# Designing a minibinder against GTP cyclohydrolase I

The target is GTP cyclohydrolase I from Bacillaceae, the enzyme that begins bacterial folate synthesis. The chain shown may be just one domain of it. The site spans strands, helices and loops, and a 93-residue minibinder meets it mainly through two helices and the loop between them.

Target sequence: MLVHETCSGLFTKPPVITTFPLDKTTSSDLVVIENIPFSSLCEHHFQPFVGTATIAYLPNDRVMGLSKGARVLDYFAARPQIQERLTNEVAAYLYEQLNAKGVFVIIKAEHYCMKVRGVKKHNSATITTASLGEIDKQDVLSSNQLATNLK

Starting binder sequence: GDDEEFDEKVRQRKKFIQIQVVFHKFLIENDILTEEILKLQQKKMKKYFGKYEFNVESGKKLVEDMVEILKDEVSEEAIEELEEKMEEVVEEN

Structure prediction before any mutation:
């Protein structure tokens, strides 16, 4: 039986995303935020799943404050969840709030319910992705692209 | 401000979850992890979620309640080690 989220009242509203305008001379290439830690509970077994996320977006006319992606992730993770739903909810919220040309979210997590159901590999992880709009998966995964976009 | 309150609540919830991870590893290390024990923990977690805020205090309480049920299955030394590892999570900042 799934537990509804009514008891998580401290997170009843999603975080407001502070954004800043891009000026005409600033690069508007892909923004990638990697290695964002998170933890949540599997809604089916109430066992932890823990891991990291990558949040990437292609700005239209605004960029978000760097801490805000992590806050959005934590907001949606702060309830019993399904990893696929968590990934999609984060992507959808960011896409709507940033008015971005595209958003791509990757979540990689270790599930403790899998460790107890006779899974032979203790270090296995599940990867889920969600993309909205115009964004290229290969660009998100490129380390050279990340280094270039940070400057 | 609102950001500090949000951040502290997130930190507390993350600690709750990490305490359960420590307990899960304890069950594995002592070869007492069973489906029956996990179903019992699941049942307690569901009751706690509706009744208690998920934080350090409730996280430790849930594990302590489970240990009381399991105390005849493990050594006192193993229980003391579990308690030390939970305190490491509590003290992390």
């Amino acid at each position: 039986m799934l537990v509804h989220e009514t008891c998580s009242g401290l997170f009843t509203k999603p975080p407001v995303i502070t954004t800043f305008p891009l000026d005409k001379t600033t690069s508007s290439d892909l923004v990638v935020i990697e290695n964002i830690p998170f933890s949540s509970l599997c809604e089916h077994h109430f066992q932890p799943f823990v891991g990291t996320a990558t949040i990437a977006y292609l700005p239209n006319d605004r960029v978000m404050g760097l801490s805000k992606g992590a806050r959005v992730l934590d907001y949606f993770a702060a309830r019993p969840q399904i990893q696929e739903r968590l990934t999609n909810e984060v992507a959808a919220y960011l896409y709507e709030q940033l008015n971005a040309k595209g958003v791509f979210v990757i979540i990689k997590a270790e599930h403790y319910c899998m460790k107890v159901r006779g899974v032979k590999k203790h270090n296995s992880a599940t990867i889920t992705t969600a993309s909205l709009g115009e964004i290229d998966k290969q660009d998100v995964l490129s380390s050279n692209q990340l280094a270039t976009n940070l400057k | 401000g609102d950001d500090e309150e949000f951040d502290e609540k997130v930190r507390q919830r993350k600690k709750f979850i990490q305490i359960q991870v420590v307990f899960h590893k304890f069950l594995i290390e002592n070869d007492i992890l069973t489906e029956e024990i996990l179903k019992l923990q699941q049942k307690k977690m569901k009751k706690y979620f509706g009744k208690y805020e998920f934080n350090v205090e409730s996280g430790k309480k849930l594990v302590e309640d489970m240990v009381e049920i399991l105390k005849d299955e493990v050594s006192e030394e193993a229980i003391e080690e579990l308690e030390e590892k939970m305190e490491e999570v509590v003290e992390e900042n």

The binder's first helix runs past target R71, D74 and A78, then across S39, L41 and P48 to Y112. The connecting loop lies against target V116, and the second helix follows target H44, F46 and Q47.

All structures and effects on binding here are computed, not measured, and may be mistaken. Each design adds substitutions to the template, the best binder so far, which is initially the starting sequence. Substituted positions always belong to the binder.

## Along the two helices

What happens with Q to R at position 41 and F to M at position 49? The pair is expected to reduce affinity greatly. Binder R41 keeps the hydrogen bond to target Q47. Binder F49 rests against target V3, C7 and P80, whereas methionine touches F46 and P80. Losing the broad aromatic ring may be the cost, though the two substitutions are not tested apart.

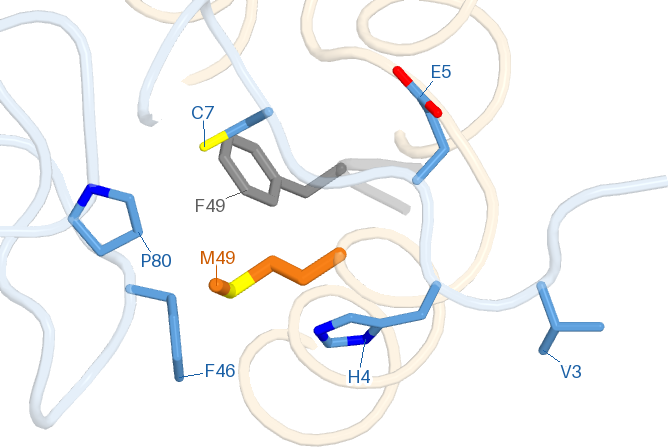
F to M at position 49 near target V3, C7, F46 and P80, with the old side chain gray, the new one orange and target residues blue. Each close-up shows one of several predicted models, with close polar atoms joined by dashes; the text counts only contacts that most of the models share.

How does the binder respond to R to M at position 13 and H to Y at position 24? These are predicted to destabilize the complex severely. In the template, binder R13 hydrogen-bonds to the backbone of target A78, and binder H24 lies against target Y112. The new design cannot be placed reliably, so its contacts offer no explanation.

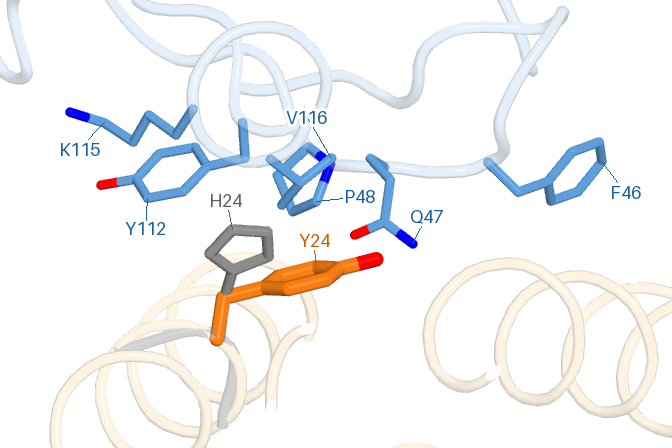
H to Y at position 24, overlaid on the template's pose, near target Q47, P48 and Y112.

What follows from K to E at positions 14 and 25, with L to Y at position 38? Affinity is expected to fall. Binder K14 forms a salt bridge with target D74, and glutamate replaces it with two neighboring negative charges that probably repel. Binder position 25 loses only a glancing contact with target Y112, while binder Y38 keeps target Q47 but loses V116.

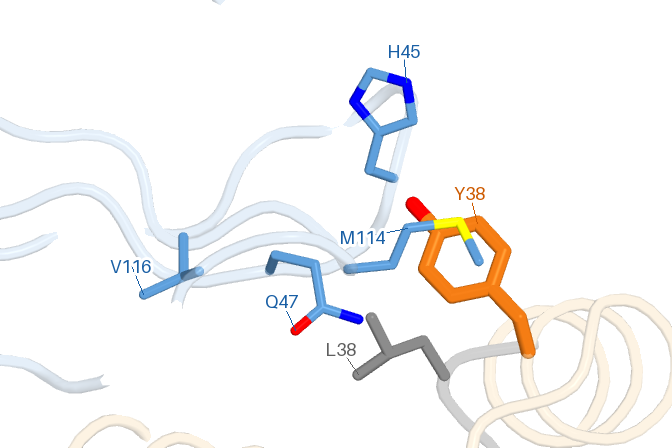
L to Y at position 38, with target H45, Q47, M114 and V116.

What about L to F at position 38 and M to L at position 45? This design is predicted to destabilize the complex. Binder F38 adds target H45 and C113 to leucine's contacts, and binder L45 still meets target F46. Binder Q42 moves its hydrogen bond from the backbone of target H44 to that of H45. The larger ring may disturb the local fit despite touching more residues.

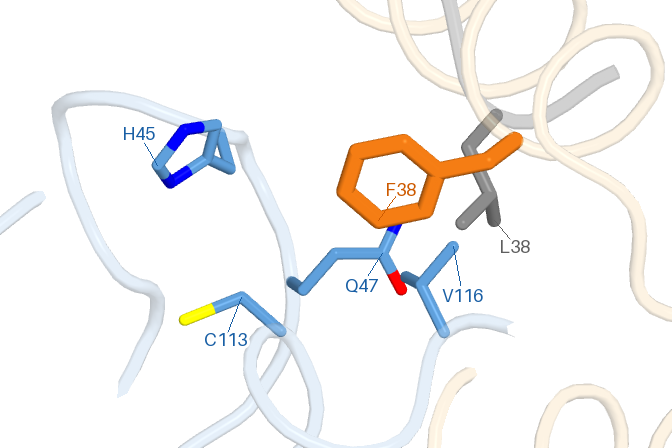
L to F at position 38, among target H45, Q47, C113 and V116.

What do K to Y at position 9 and Q to N at position 18 do? Together they are expected to enhance affinity, and this design becomes the template. Binder Y9 keeps lysine's contact with target F11 and adds a hydrogen bond to target E5. Binder N18 hydrogen-bonds to target S39, where the longer glutamine has no steady partner. Binder R13 also gains a salt bridge to target E5, while binder V10 leaves target F11. The new polar contacts plausibly account for the gain.

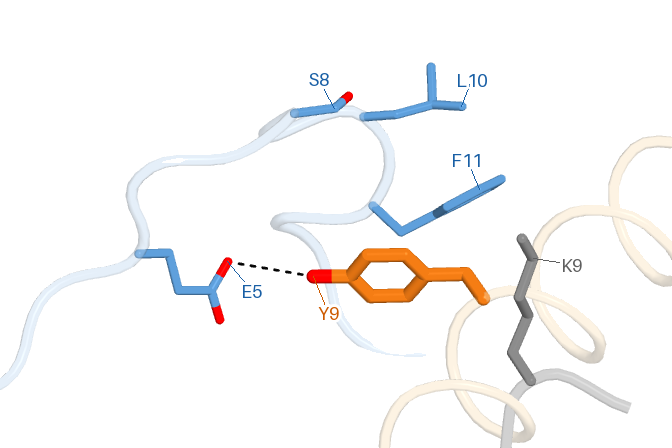
K to Y at position 9, beside target E5, S8, L10 and F11.

## Around target H44 and F46

How do D to E at position 3, K to R at position 14 and Q to K at position 42 fare? They are expected to reduce affinity. Binder E3 gains a salt bridge to target K68, and binder K42 keeps glutamine's contacts with target F46 and the H44 backbone. Binder R14 retains the salt bridge to target D74 but not lysine's close packing, and binder V10 and I17 lose target Y75 and A78, respectively. A looser first helix may outweigh the gains.

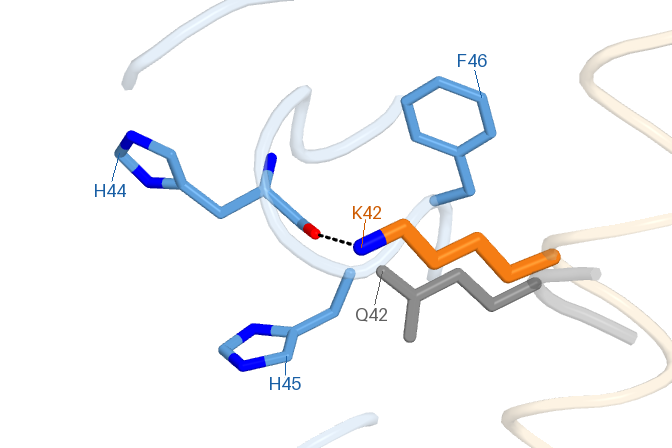
Q to K at position 42, with target H44, H45 and F46.

What comes of D to E at position 31, E to Y at position 35 and Q to F at position 42? The prediction is a far less stable complex. In the template, the backbone of binder D31 hydrogen-bonds to target R117, binder E35 grazes target V116, and binder Q42 bonds to the target H44 backbone. A phenylalanine side chain cannot make that last bond, but without a dependable model of this complex the cause stays open.

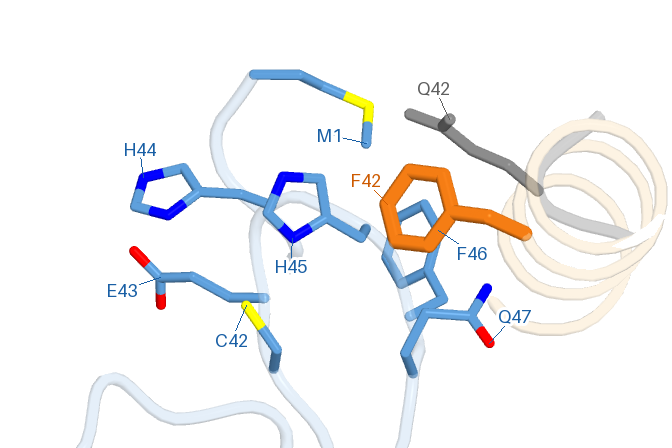
Q to F at position 42, overlaid on the template's pose, near target H44, H45 and F46.

And I to L at position 28 with Q to K at position 42? Lower affinity is expected. Binder K42 again preserves glutamine's contacts. Binder I28 nestles against target Y112 and K115, whereas leucine only brushes K115, suggesting that side-chain branching matters here. Contacts elsewhere are both gained and lost.

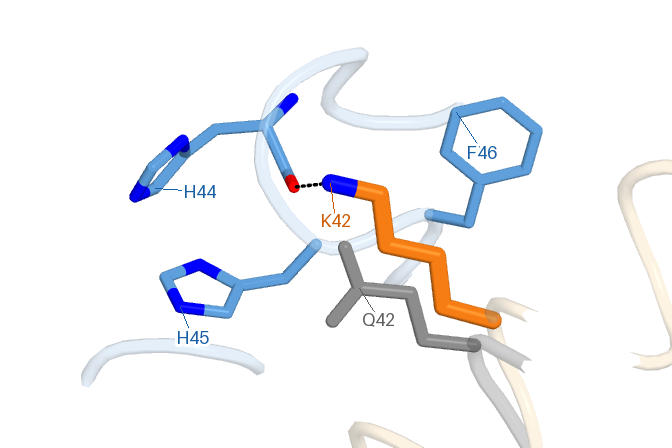
Q to K at position 42, beside target H44, H45 and F46.

What is the effect of H to N at position 24, T to A at position 34 and Q to K at position 42? The set is predicted to destabilize the complex. Binder N24 stays against target P48 and Y112 but lacks histidine's hydrogen bond to Q47. Binder position 34 loses light contacts with target V116 and R117, and binder D31 loses its bond to R117. These losses may matter more than the contact binder K42 adds with target H45.

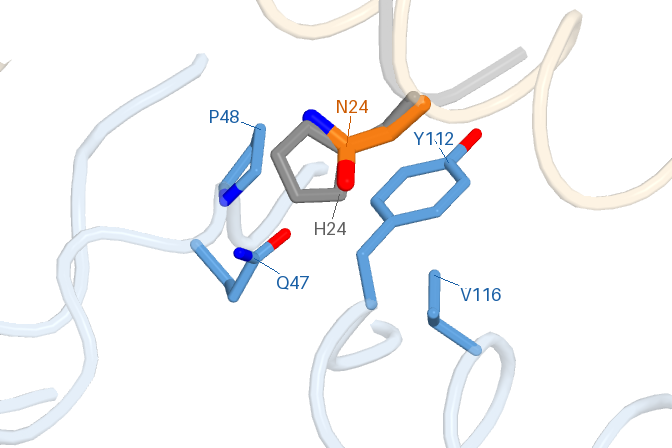
H to N at position 24, with target Q47, P48, Y112 and V116.

Where do Y to A at position 9 and Q to R at position 42 lead? Predicted affinity is about unchanged, and the template stays. Binder A9 still touches target F11 but has no bond to target E5. Binder R42 lies against target H45 and F46 without the H44 bond, and binder R13 loses its polar links to target E5 and A78. These bonds appear dispensable, hinting that binder N18 contributes to the earlier gain, although the present substitutions could offset each other.

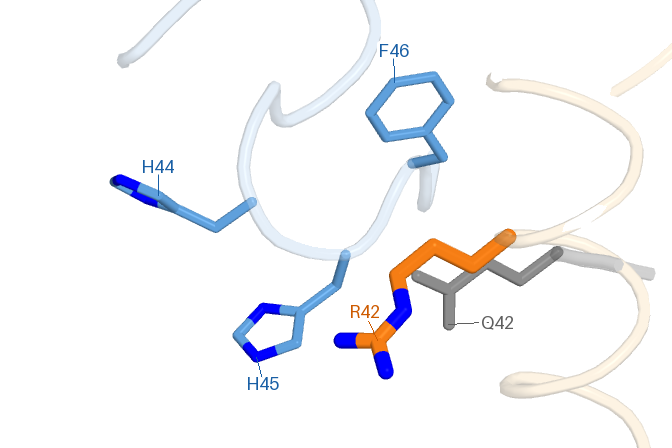
Q to R at position 42, with target H44, H45 and F46.

What happens with K to V at position 46 and Y to H at position 48? They are expected to reduce affinity. Binder V46 touches target F46 as lysine does, and neither residue at position 48 has a lasting target contact. Binder F49, however, loses target F46, so the effect may be indirect.

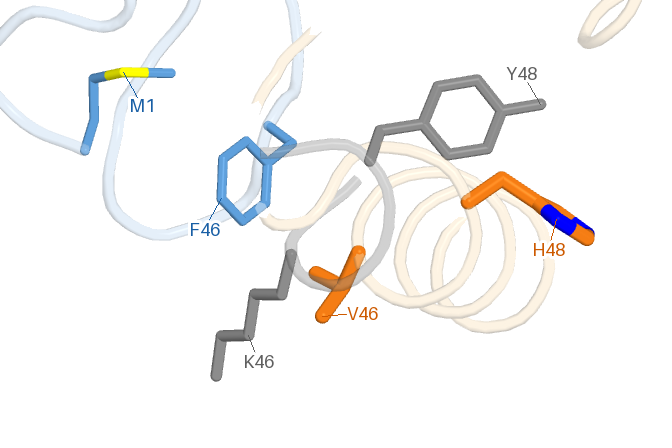
K to V at position 46 and Y to H at position 48, with target M1 and F46.

## The first helix and the binder's loops

How does the template take R to A at position 13 and H to Q at position 24? The pair is predicted to destabilize the complex. Binder A13 still touches target A78 but gives up arginine's bond to that backbone and its salt bridge to target E5. Binder Q24 keeps histidine's contacts. Among several other shifts, binder V10 and I17 lose target Y75 and L41, respectively, which may reflect poorer seating of the helix.

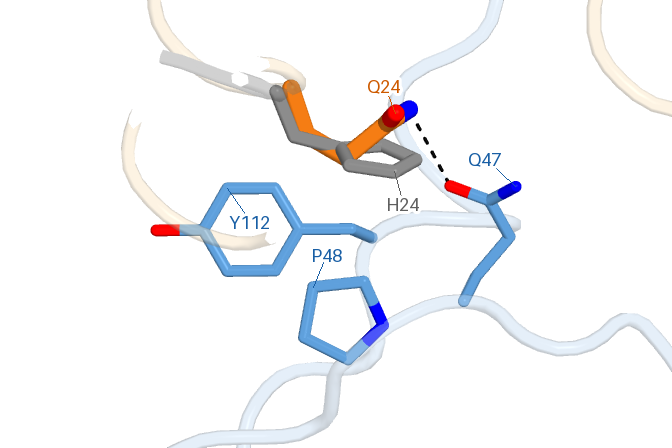
H to Q at position 24, with target Q47, P48 and Y112.

What about R to I at position 13 with L to D at position 33? A drop in affinity is expected. Binder I13 retains only the packing against target A78. Binder L33 rests on target K115 and V116 and shares a backbone hydrogen bond with R117, whereas aspartate merely skims R117. The binder also shifts on the target, perhaps because a short, charged side chain cannot anchor the loop as leucine does.

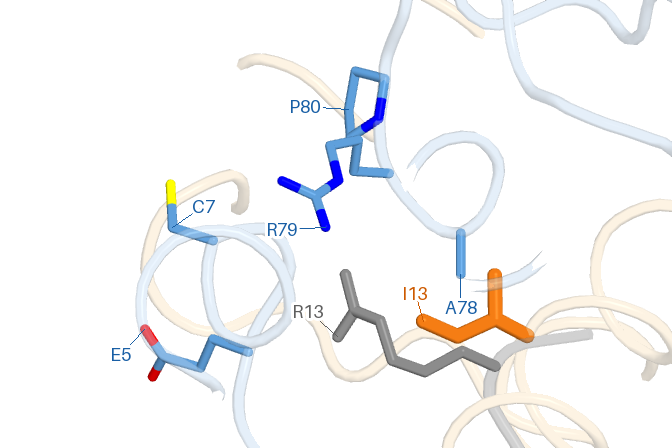
R to I at position 13, near target E5, A78, R79 and P80.

What results from R to P at position 13, H to M at position 24 and Y to G at position 52? The combination is predicted to stabilize the complex and becomes the template. Binder P13 keeps contact with target A78, and binder M24 with target P48 and Y112, although both positions lose their polar bonds. Position 52 has no steady target contact before or after. Binder M45 and F54 now reach target L41, and the backbone of binder L38 bonds to target Q47. Proline often disrupts helices, but here it or the flexible glycine may let the binder settle differently. No single substitution can be credited.

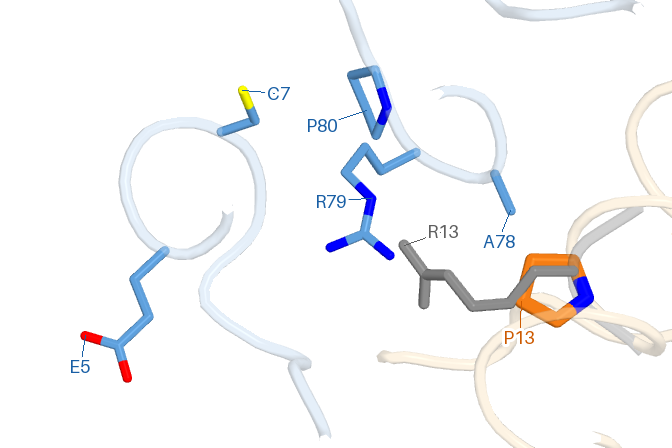
R to P at position 13, near target E5, A78, R79 and P80.

How do Y to D at position 9, D to W at position 31 and Q to I at position 41 turn out? They are expected to reduce affinity sharply. In the template, binder Y9 lies against target T12, binder D31 holds target R117, and binder Q41 grazes target Q47. Bulky tryptophan might upset the loop, but the design's placement is too uncertain to tell.

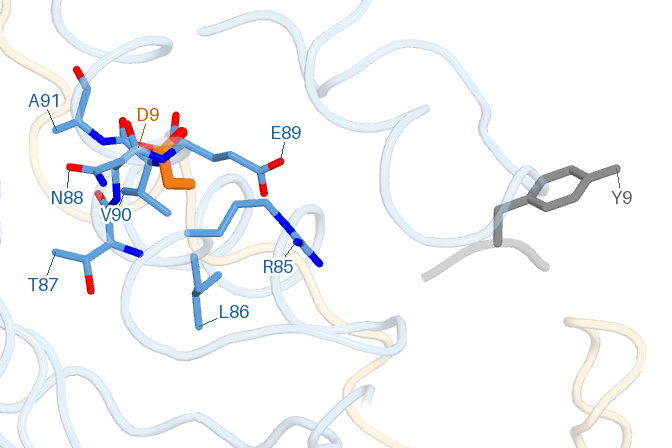
Y to D at position 9, overlaid on the template's pose, with target R85 through A91.

What do V to I at position 10 and F to D at position 54 bring? A less stable complex is predicted. Binder I10 meets target D74 and Y75 just as valine does. Binder D54 loses phenylalanine's contact with target L41, although binder F49 now reaches that residue. Position 54 is the likelier cause, since a carboxylate is a poor partner for leucine.

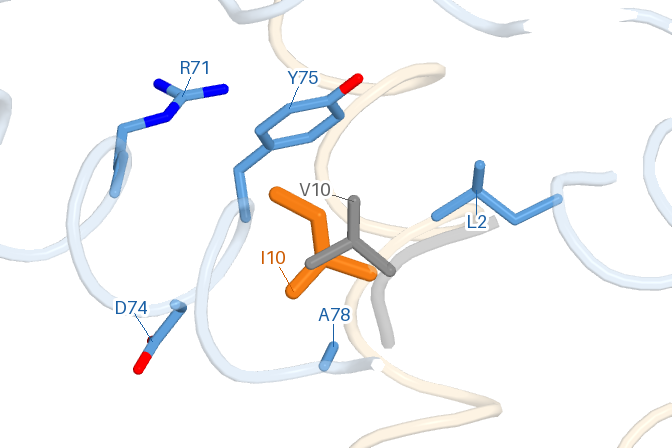
V to I at position 10, near target R71, D74, Y75 and A78.

What follows from F to L at position 16, M to L at position 24 and F to E at position 54? These are predicted to destabilize the complex greatly. In the template, binder F54 and, lightly, F16 touch target L41, while binder M24 covers target P48 and Y112. No trustworthy arrangement emerges for this design, so lost nonpolar packing around target L41 is only a possible reason.

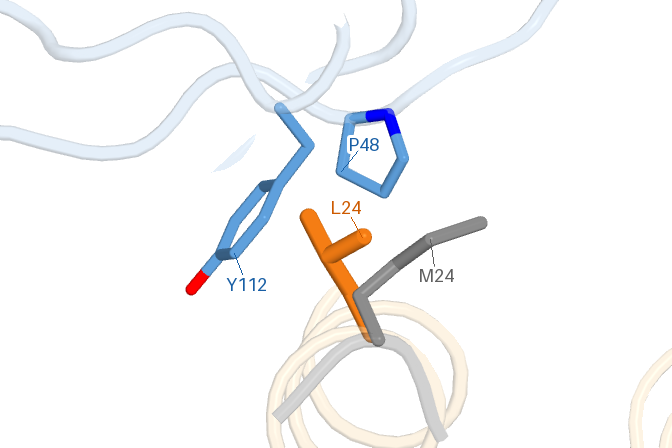
M to L at position 24, overlaid on the template's pose, with target P48 and Y112.

## The whole interface

The best design carries K to Y at position 9, R to P at position 13, Q to N at position 18, H to M at position 24 and Y to G at position 52. Together these are expected to enhance affinity greatly over the starting binder, and the interface is modelled with confidence.

Best binder sequence: GDDEEFDEYVRQPKKFINIQVVFMKFLIENDILTEEILKLQQKKMKKYFGKGEFNVESGKKLVEDMVEILKDEVSEEAIEELEEKMEEVVEEN

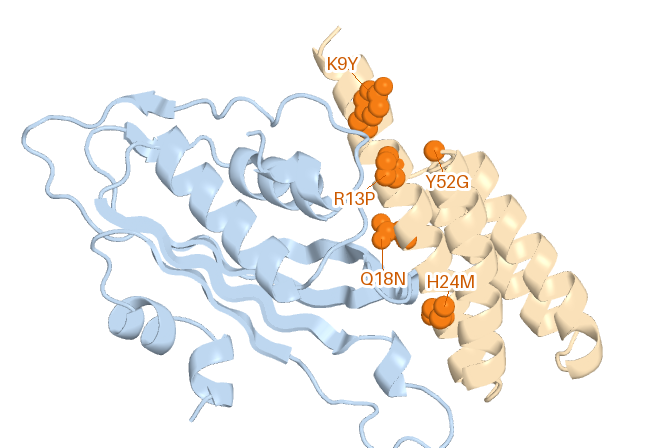
The whole final complex, with the target pale blue, the binder pale orange and side chains that differ from the start as orange spheres.

Because every design combines substitutions, preferences at single positions are inferences. On the binder's first helix, the predictions favor a mostly nonpolar face: V10 against target Y75, P13 against target A78, I17 against target L41, and V21, M24 and I28 around target Y112. Two polar contacts accompany it, a lysine at position 14 for target D74 and a short amide at position 18 for target S39. Position 9 appears more tolerant, accepting tyrosine or alanine.

Further along the binder, the predictions favor leucines at positions 33 and 38 beside target V116, loop backbone bonds to target R117, and glutamine at position 42 by target H44, with arginine apparently tolerated. Nonpolar M45, F49 and F54 on the binder cover the patch formed by target L41, F46 and P80.

The predictions disfavor designs with acidic residues at binder positions 14, 33 or 54, aromatic rings at 38, lysine or phenylalanine at 42, or methionine in place of the ring at 49. They tend to reward keeping this nonpolar packing intact more than adding salt bridges at its edges.